The target was the CRISPR type III-B/RAMP module-associated protein Cmr5 from Thomasclavelia.

Target sequence: MNKKNVNAYITTAYDALKDSSMVENNKLTDNYKAQISAFGASIIMGNVKTAIAYFCKNKDKEVIMKVIYKTLKKGSDLKKITGADLFNDVVNETYSKDDVLEAAIAIKLAMNLFEDVEQNRVDE

Starting minibinder sequence: MDEEEYNEFLNYIPPGPVEGVTEEQIEEAVKEFKRRFEESKKGKGESVQAIFFDIIIKLYLQSN

Structure prediction before any mutation:
């Protein structure tokens, strides 16, 4: 793995998160933080193709796949891409397991730049 | 949370995907993983997957 790739991805990861439904009013829920960690662990311990397919099962998981894909493919439009696009580009070897893992790392790091919504929001 | 999942992750850290880290850095990662897991058992709410991925990220950032 290459530190330069994560450094190159982190700005794109931040922009992708900010533009995604995971972030509202500069806030990001712990559920999405848990989901990216589960995805990262799943890639490391298992198979990247299987992990992507699993994360395409619903909208809350699929948005993570879209943010990863936008992080890897700069200039892609979150409104036009799907989790299947990421899957296909992994299957055709456009992106490796390491590429996807490095993007996930960059996304997890970029999530630290947003406010946490774990606290009770009864006054919001 | 699951002790078997914890042990699976713990055994992975030393031979893990991260090249260019020292044995000393790996030992510190293992100690920190164990420490955070013990704290999570006391109701801190942090999942074992989150702890594991944070440890892997730290090793990745320390690598050359």
């Amino acid at each position: 793995m290459n530190k330069k790739n994560v450094n190159a991805y982190i700005t794109t990861a931040y922009d992708a998160l900010k533009d995604s439904s995971m972030v509202e009013n500069n806030k990001l829920t712990d559920n999405y933080k848990a989901q990216i960690s589960a995805f990262g662990a799943s890639i490391i311990m298992g198979n990247v193709k299987t992990a992507i397919a699993y994360f395409c099962k619903n909208k809350d998981k699929e948005v993570i796949m879209k943010v990863i894909y936008k992080t890897l493919k700069k200039g892609s439009d979150l409104k036009k891409i799907t989790g299947a696009d990421l899957f296909n580009d992994v299957v055709n070897e456009t992106y490796s397991k390491d590429d996807v893992l490095e993007a996930a790392i960059a996304i997890k790091l970029a999530m630290n730049l947003f406010e946490d919504v774990e606290q009770n929001r009864v006054d919001e | 949370m699951d002790e078997e999942e914890y042990n699976e992750f713990l055994n992975y850290i030393p031979p893990g995907p991260v090249e260019g880290v020292t044995e000393e850095q790996i030992e510190e990662a293992v100690k920190e993983f164990k420490r955070r897991f013990e704290e999570s058992k006391k109701g801190k709410g942090e999942s074992v997957q989150a702890i594991f991925f944070d440890i892997i990220i730290k090793l990745y950032l320390q690598s050359n």

All structures and binding outcomes described here were computed, and none was measured in an experiment.

Trial 1 made the mutation F53→W in helix 3 of the binder, with the starting design as the reference. Predicted binding was far weaker. F53 had sat among the target's S37, G40, I44, L101, A104, I105 and K108, whereas the tryptophan variant could not be placed reliably on the target. A site lined by so many residues probably had room for a phenyl ring but not for the larger indole. The mutation was dropped.

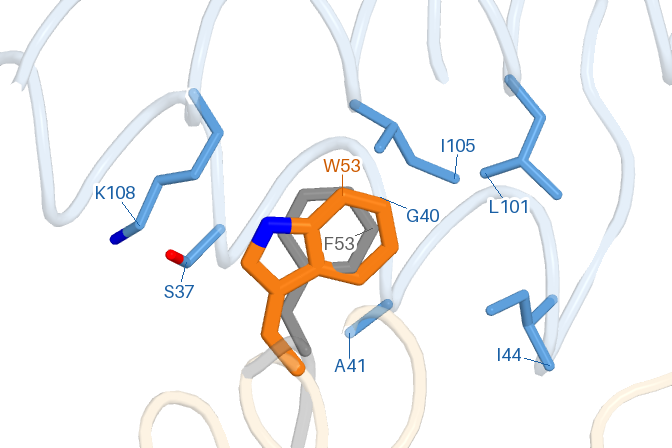
F53→W with target S37, G40, I44, L101, I105 and K108, showing the old side chain in gray, the new one in orange and the target's residues in blue. Dashes in these pictures mark polar contacts in a single prediction; the text follows the consensus of the predictions, so the two can differ.

Trial 2 combined A50→T and Y60→F, both in helix 3, and the pair was favored by the calculation. A50 had grazed the target's S37, and T50 grazed A34 and K108 as well. Y60 had hydrogen-bonded to the target's E102 and the backbone of N2. F60 lost those bonds but still lay against target M1, N2, K3, V6 and I105. Nonpolar contact may have mattered more there than the hydroxyl, although the gain could not be assigned to either mutation alone. Both entered the reference.

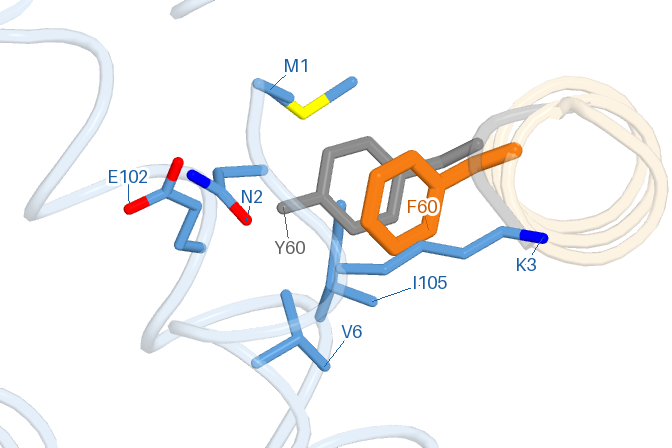
Y60→F beside target M1, N2, K3, V6, E102 and I105.

Trial 3 introduced Q49→E in helix 3, and predicted binding was about the same. Glutamate rested against the target's A38 and A41 as glutamine had, while the binder's F9 lost its contact with A41. The two side chains are similar in shape, and alanines offer no partner for a charge, which may explain the indifference. Q49 stayed.

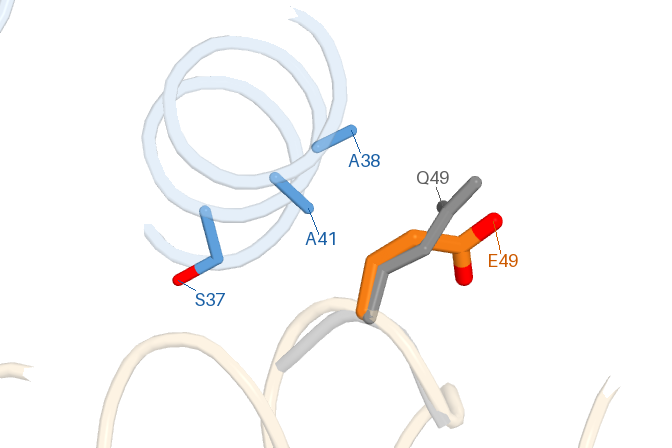
Q49→E near target S37, A38 and A41.

Trial 4 paired Y12→L in helix 1 with L61→E in helix 3. This variant was much less likely to bind, by the model. Y12 had covered the target's I44 and M45, while L61 had touched target L109 and hydrogen-bonded to K3 through its own backbone. No dependable bound arrangement emerged for the variant. Removing an aromatic ring from one hydrophobic patch or bringing a charge to another could each have been costly, and the trial did not separate them. Neither was kept.

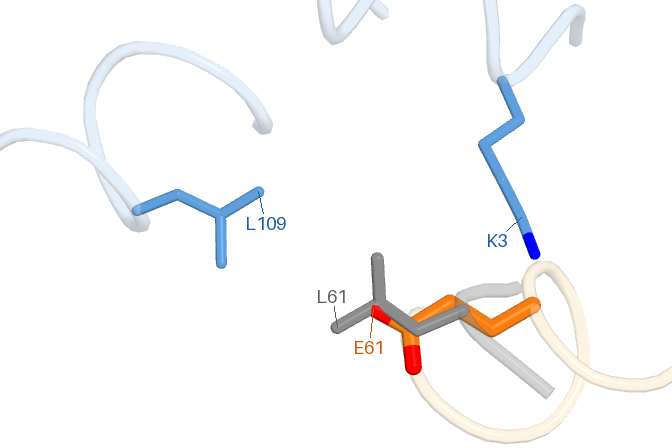
L61→E with target K3 and L109.

In trial 5, the binder's first residue was changed, M1→N, and the design was predicted to bind better. Neither residue made persistent contact with the target from this loop position, so the contacts did not explain the gain. N1 was carried forward.

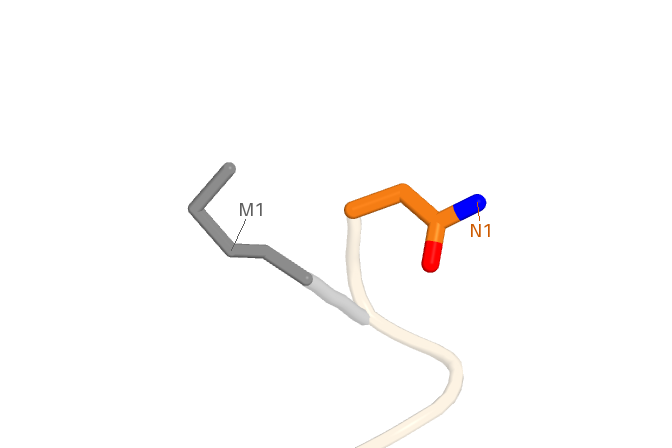
The binder's M1→N, with the old binder superimposed on the new pose and no target residue near enough to draw.

Trial 6 made P14→A in helix 1, which was computed to be favorable. Position 14 had no lasting contact with the target before or after. Alanine supplies the backbone NH that proline lacks and generally suits a helix, so the benefit may have arisen within the binder's own fold. A14 joined the reference.

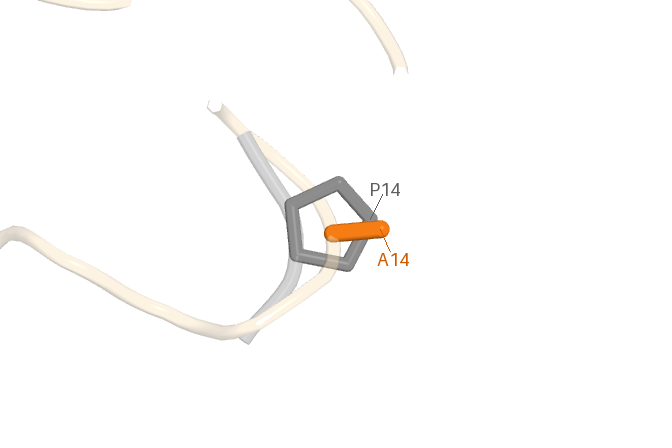
P14→A, with no target residue close enough to show.

With I56→Y in helix 3, trial 7 gave stronger predicted binding. Isoleucine had reached only the target's I44, whereas tyrosine kept that contact and extended to target M1 and L101. The longer, flat side chain probably covered hydrophobic surface that the short, branched one had left open. This variant became the reference.

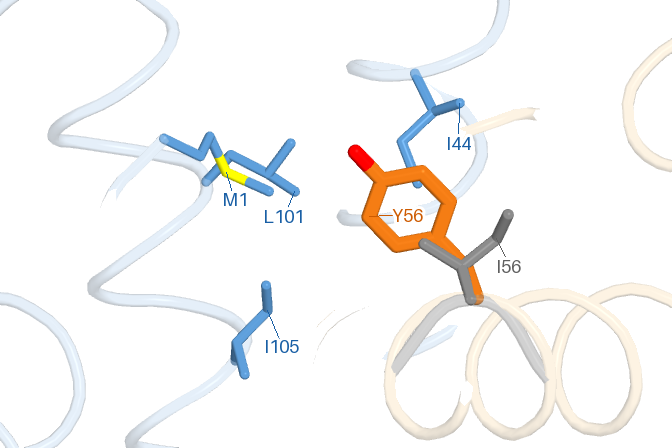
I56→Y among target M1, I44, L101 and I105.

Trial 8 reversed a charge in helix 2 with E24→K, and the calculation showed no clear preference. Neither side chain engaged the target steadily, which was consistent with charge mattering little at this position. The reference kept E24.

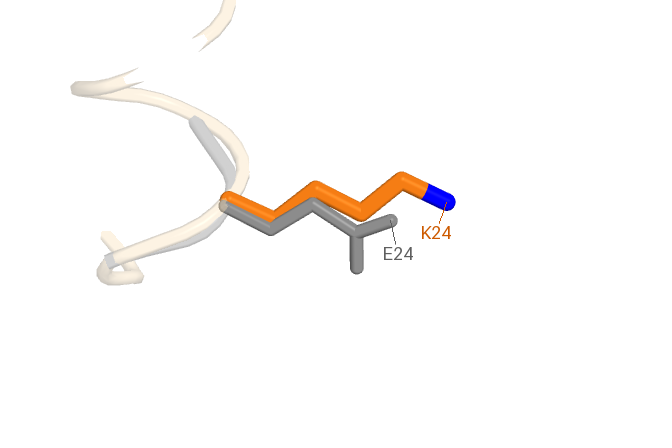
E24→K, with no target residue within drawing range.

Trial 9 tested Y12→A in helix 1. The mutation was strongly disfavored by the calculation. The tyrosine had pressed against the target's I44 and M45, but alanine only brushed them. With no other mutation present, this suggested that position 12 needed enough bulk to cover that hydrophobic pair. It also made Y12→L a plausible contributor in trial 4, without clearing L61→E. Y12 was retained.

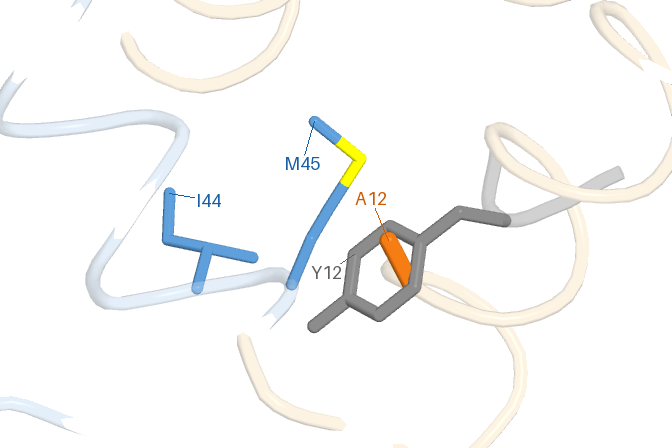
Y12→A opposite target I44 and M45.

Trial 10 made P17→V in the loop after helix 1, and predicted binding was weaker. P17 had touched the target's I44 in the starting design, but it had no stable contact in the current reference, and neither did valine. The contacts therefore gave no explanation, though proline's rigidity may have helped to shape the loop. The proline stayed.

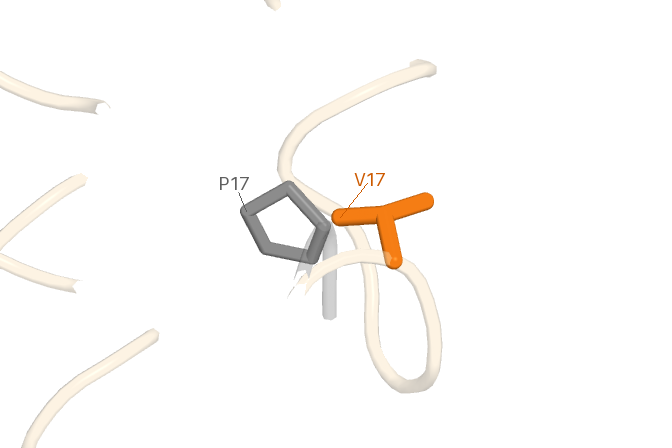
P17→V, with no target residue near enough to appear.

In trial 11, F9→Y in helix 1 left predicted binding essentially unchanged. Both rings lay against the target's A41 and M45. The shared aromatic ring apparently did the work, and the added hydroxyl brought no evident benefit or penalty. F9 remained in the reference.

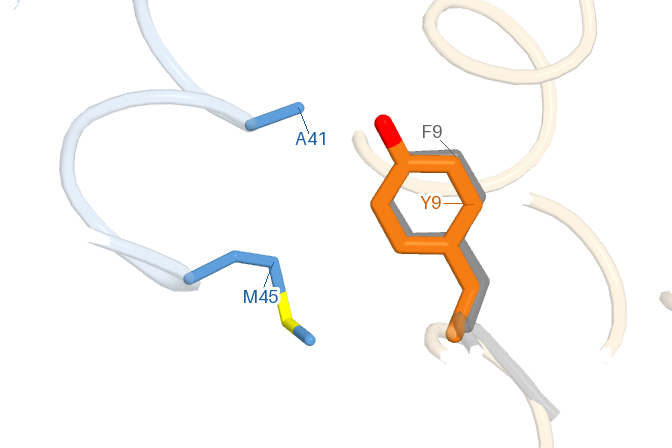
F9→Y beside target A41 and M45.

Trial 12 combined two loop mutations, P15→A and S47→T. Together they were computed to be roughly neutral. Neither position held a steady contact with the target in either design, so the interface probably changed little. Neither mutation was adopted.

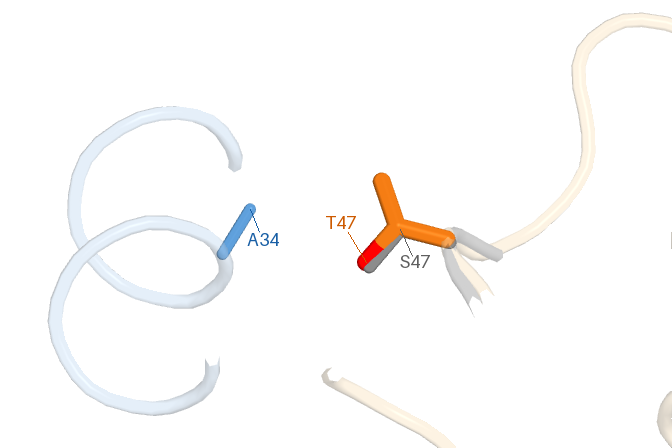
S47→T with target A34.

Trial 13 introduced I57→K in helix 3, and the variant was predicted to bind far worse. I57 had nestled against the target's I105 and K108, but with lysine the model found no trustworthy placement for the binder. Losing a branched hydrophobic side chain was a likely cause, and a positive charge beside target K108 may have added repulsion. The mutation was discarded.

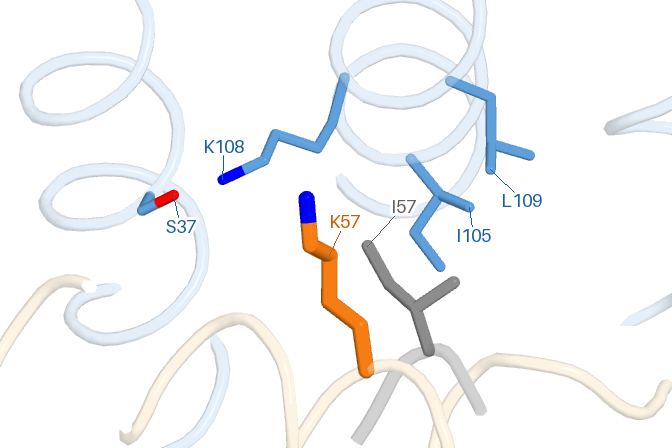
I57→K near target S37, I105, K108 and L109, with the variant superimposed on the earlier design's pose.

Trial 14 joined Y12→F in helix 1 with Y56→L in helix 3, a combination computed to be highly unfavorable. F12 kept the target's I44 but exchanged M45 for target M1. L56 kept target M1, lost I44 and L101, and met I105 instead.

The changes spread beyond the mutated positions. The binder's F52 lost target A41 and M45, and F53 lost I44. New contacts formed from binder E5 to target M45 and from binder F9 to target I44, along with a backbone hydrogen bond between binder P17 and target M1. This pattern suggested that the binder had shifted and loosened its central aromatic contacts, though neither mutation could be blamed alone. Both tyrosines were retained.

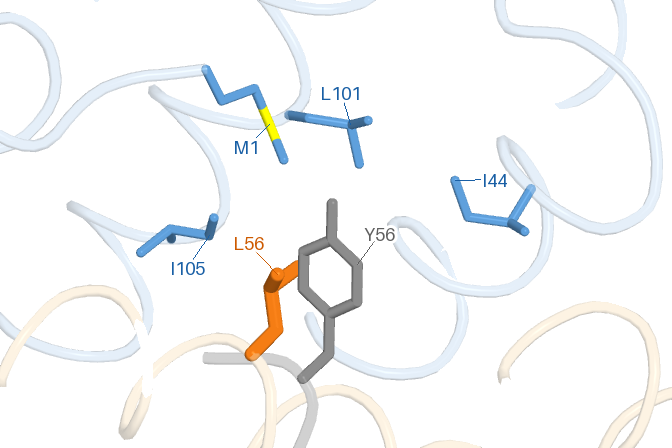
Y56→L among target M1, I44, L101 and I105.

Trial 15 made F9→Y again, now with S40→A in helix 2. The variant was about as likely to bind as the reference, by the model. Y9 preserved the contacts with target A41 and M45, and binder position 40 had no consistent target contact with either side chain. Since F9→Y alone had been neutral, S40→A probably had little effect too. The reference stood.

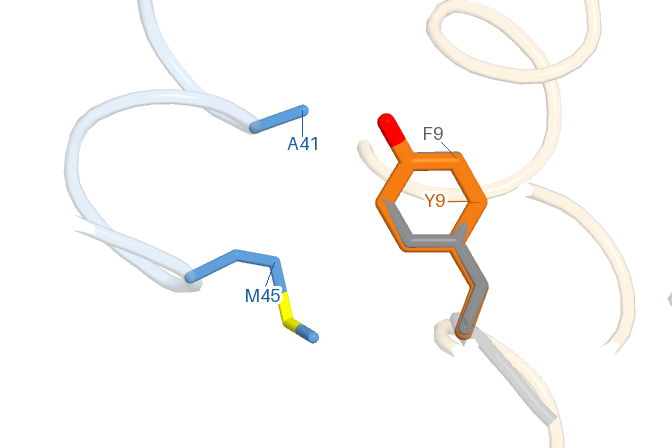
F9→Y, made together with S40→A, next to target A41 and M45.

Trial 16 tested I57→Q in helix 3, and predicted binding was much weaker. Glutamine still touched the target's I105 and formed a hydrogen bond to its backbone, but the contact with K108 disappeared, as did that between binder F9 and target A41. Because uncharged glutamine fared badly just as lysine had, repulsion could not be the whole explanation at position 57. The likelier common cause was the loss of isoleucine's hydrophobic fit, which a new hydrogen bond did not repay. I57 stayed.

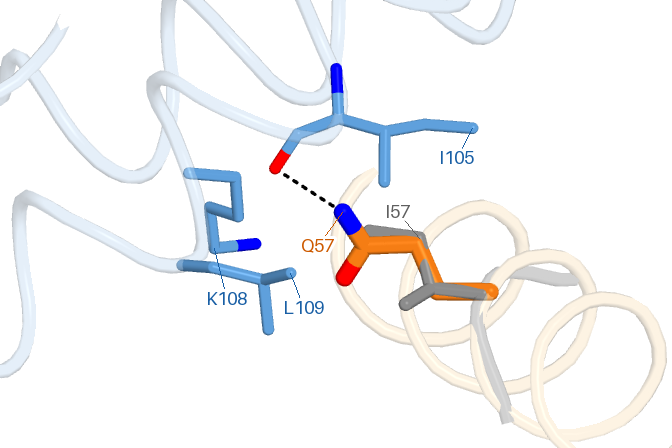
I57→Q with target I105, K108 and L109.

The best design overall was the one from trial 7, carrying M1→N, P14→A, A50→T, I56→Y and Y60→F. It was predicted to bind far better than the starting design, and its interface was modelled with confidence.

Final sequence: NDEEEYNEFLNYIAPGPVEGVTEEQIEEAVKEFKRRFEESKKGKGESVQTIFFDIYIKLFLQSN

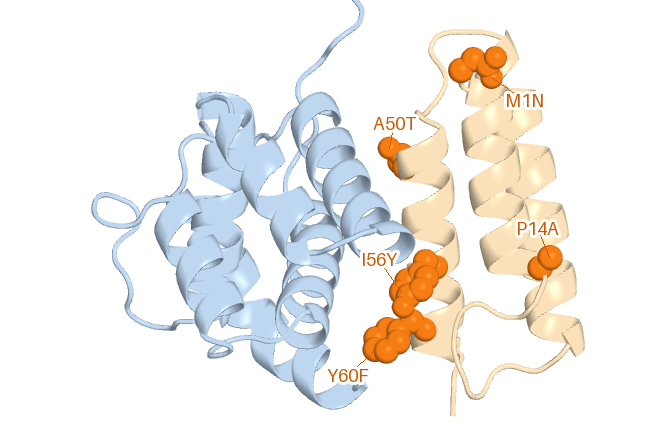
The whole final complex, with the target in pale blue, the binder in pale orange and the side chains that differ from the start as orange spheres.

Taken together, the predictions favored a largely hydrophobic, aromatic face on binder helix 3, supported by helix 1. They preferred phenylalanine at 53, between the target's S37, G40 and I44 and its L101, A104, I105 and K108. They also preferred tyrosine at 56, spanning target M1, I44 and L101, and isoleucine at 57, against I105 and K108. On helix 1, they favored the bulky Y12 over target I44 and M45, and accepted either phenylalanine or tyrosine at 9. F60 lay against the target's N-terminal residues and I105, though it was favored only in combination with T50.

The final model also had binder F52 on target A41, I44 and M45, a salt bridge from binder D54 to target K108, and backbone hydrogen bonds from binder L61 and S63 to target K3, none of which was tested separately. Position 49 accepted glutamine or glutamate. Away from the interface, the calculation favored the binder's N1, A14 and P17 for reasons the contacts did not reveal. It disfavored enlarging 53 to tryptophan, shrinking 12 to alanine, putting polar or charged side chains at 57, and the paired mutations Y12→L with L61→E and Y12→F with Y56→L.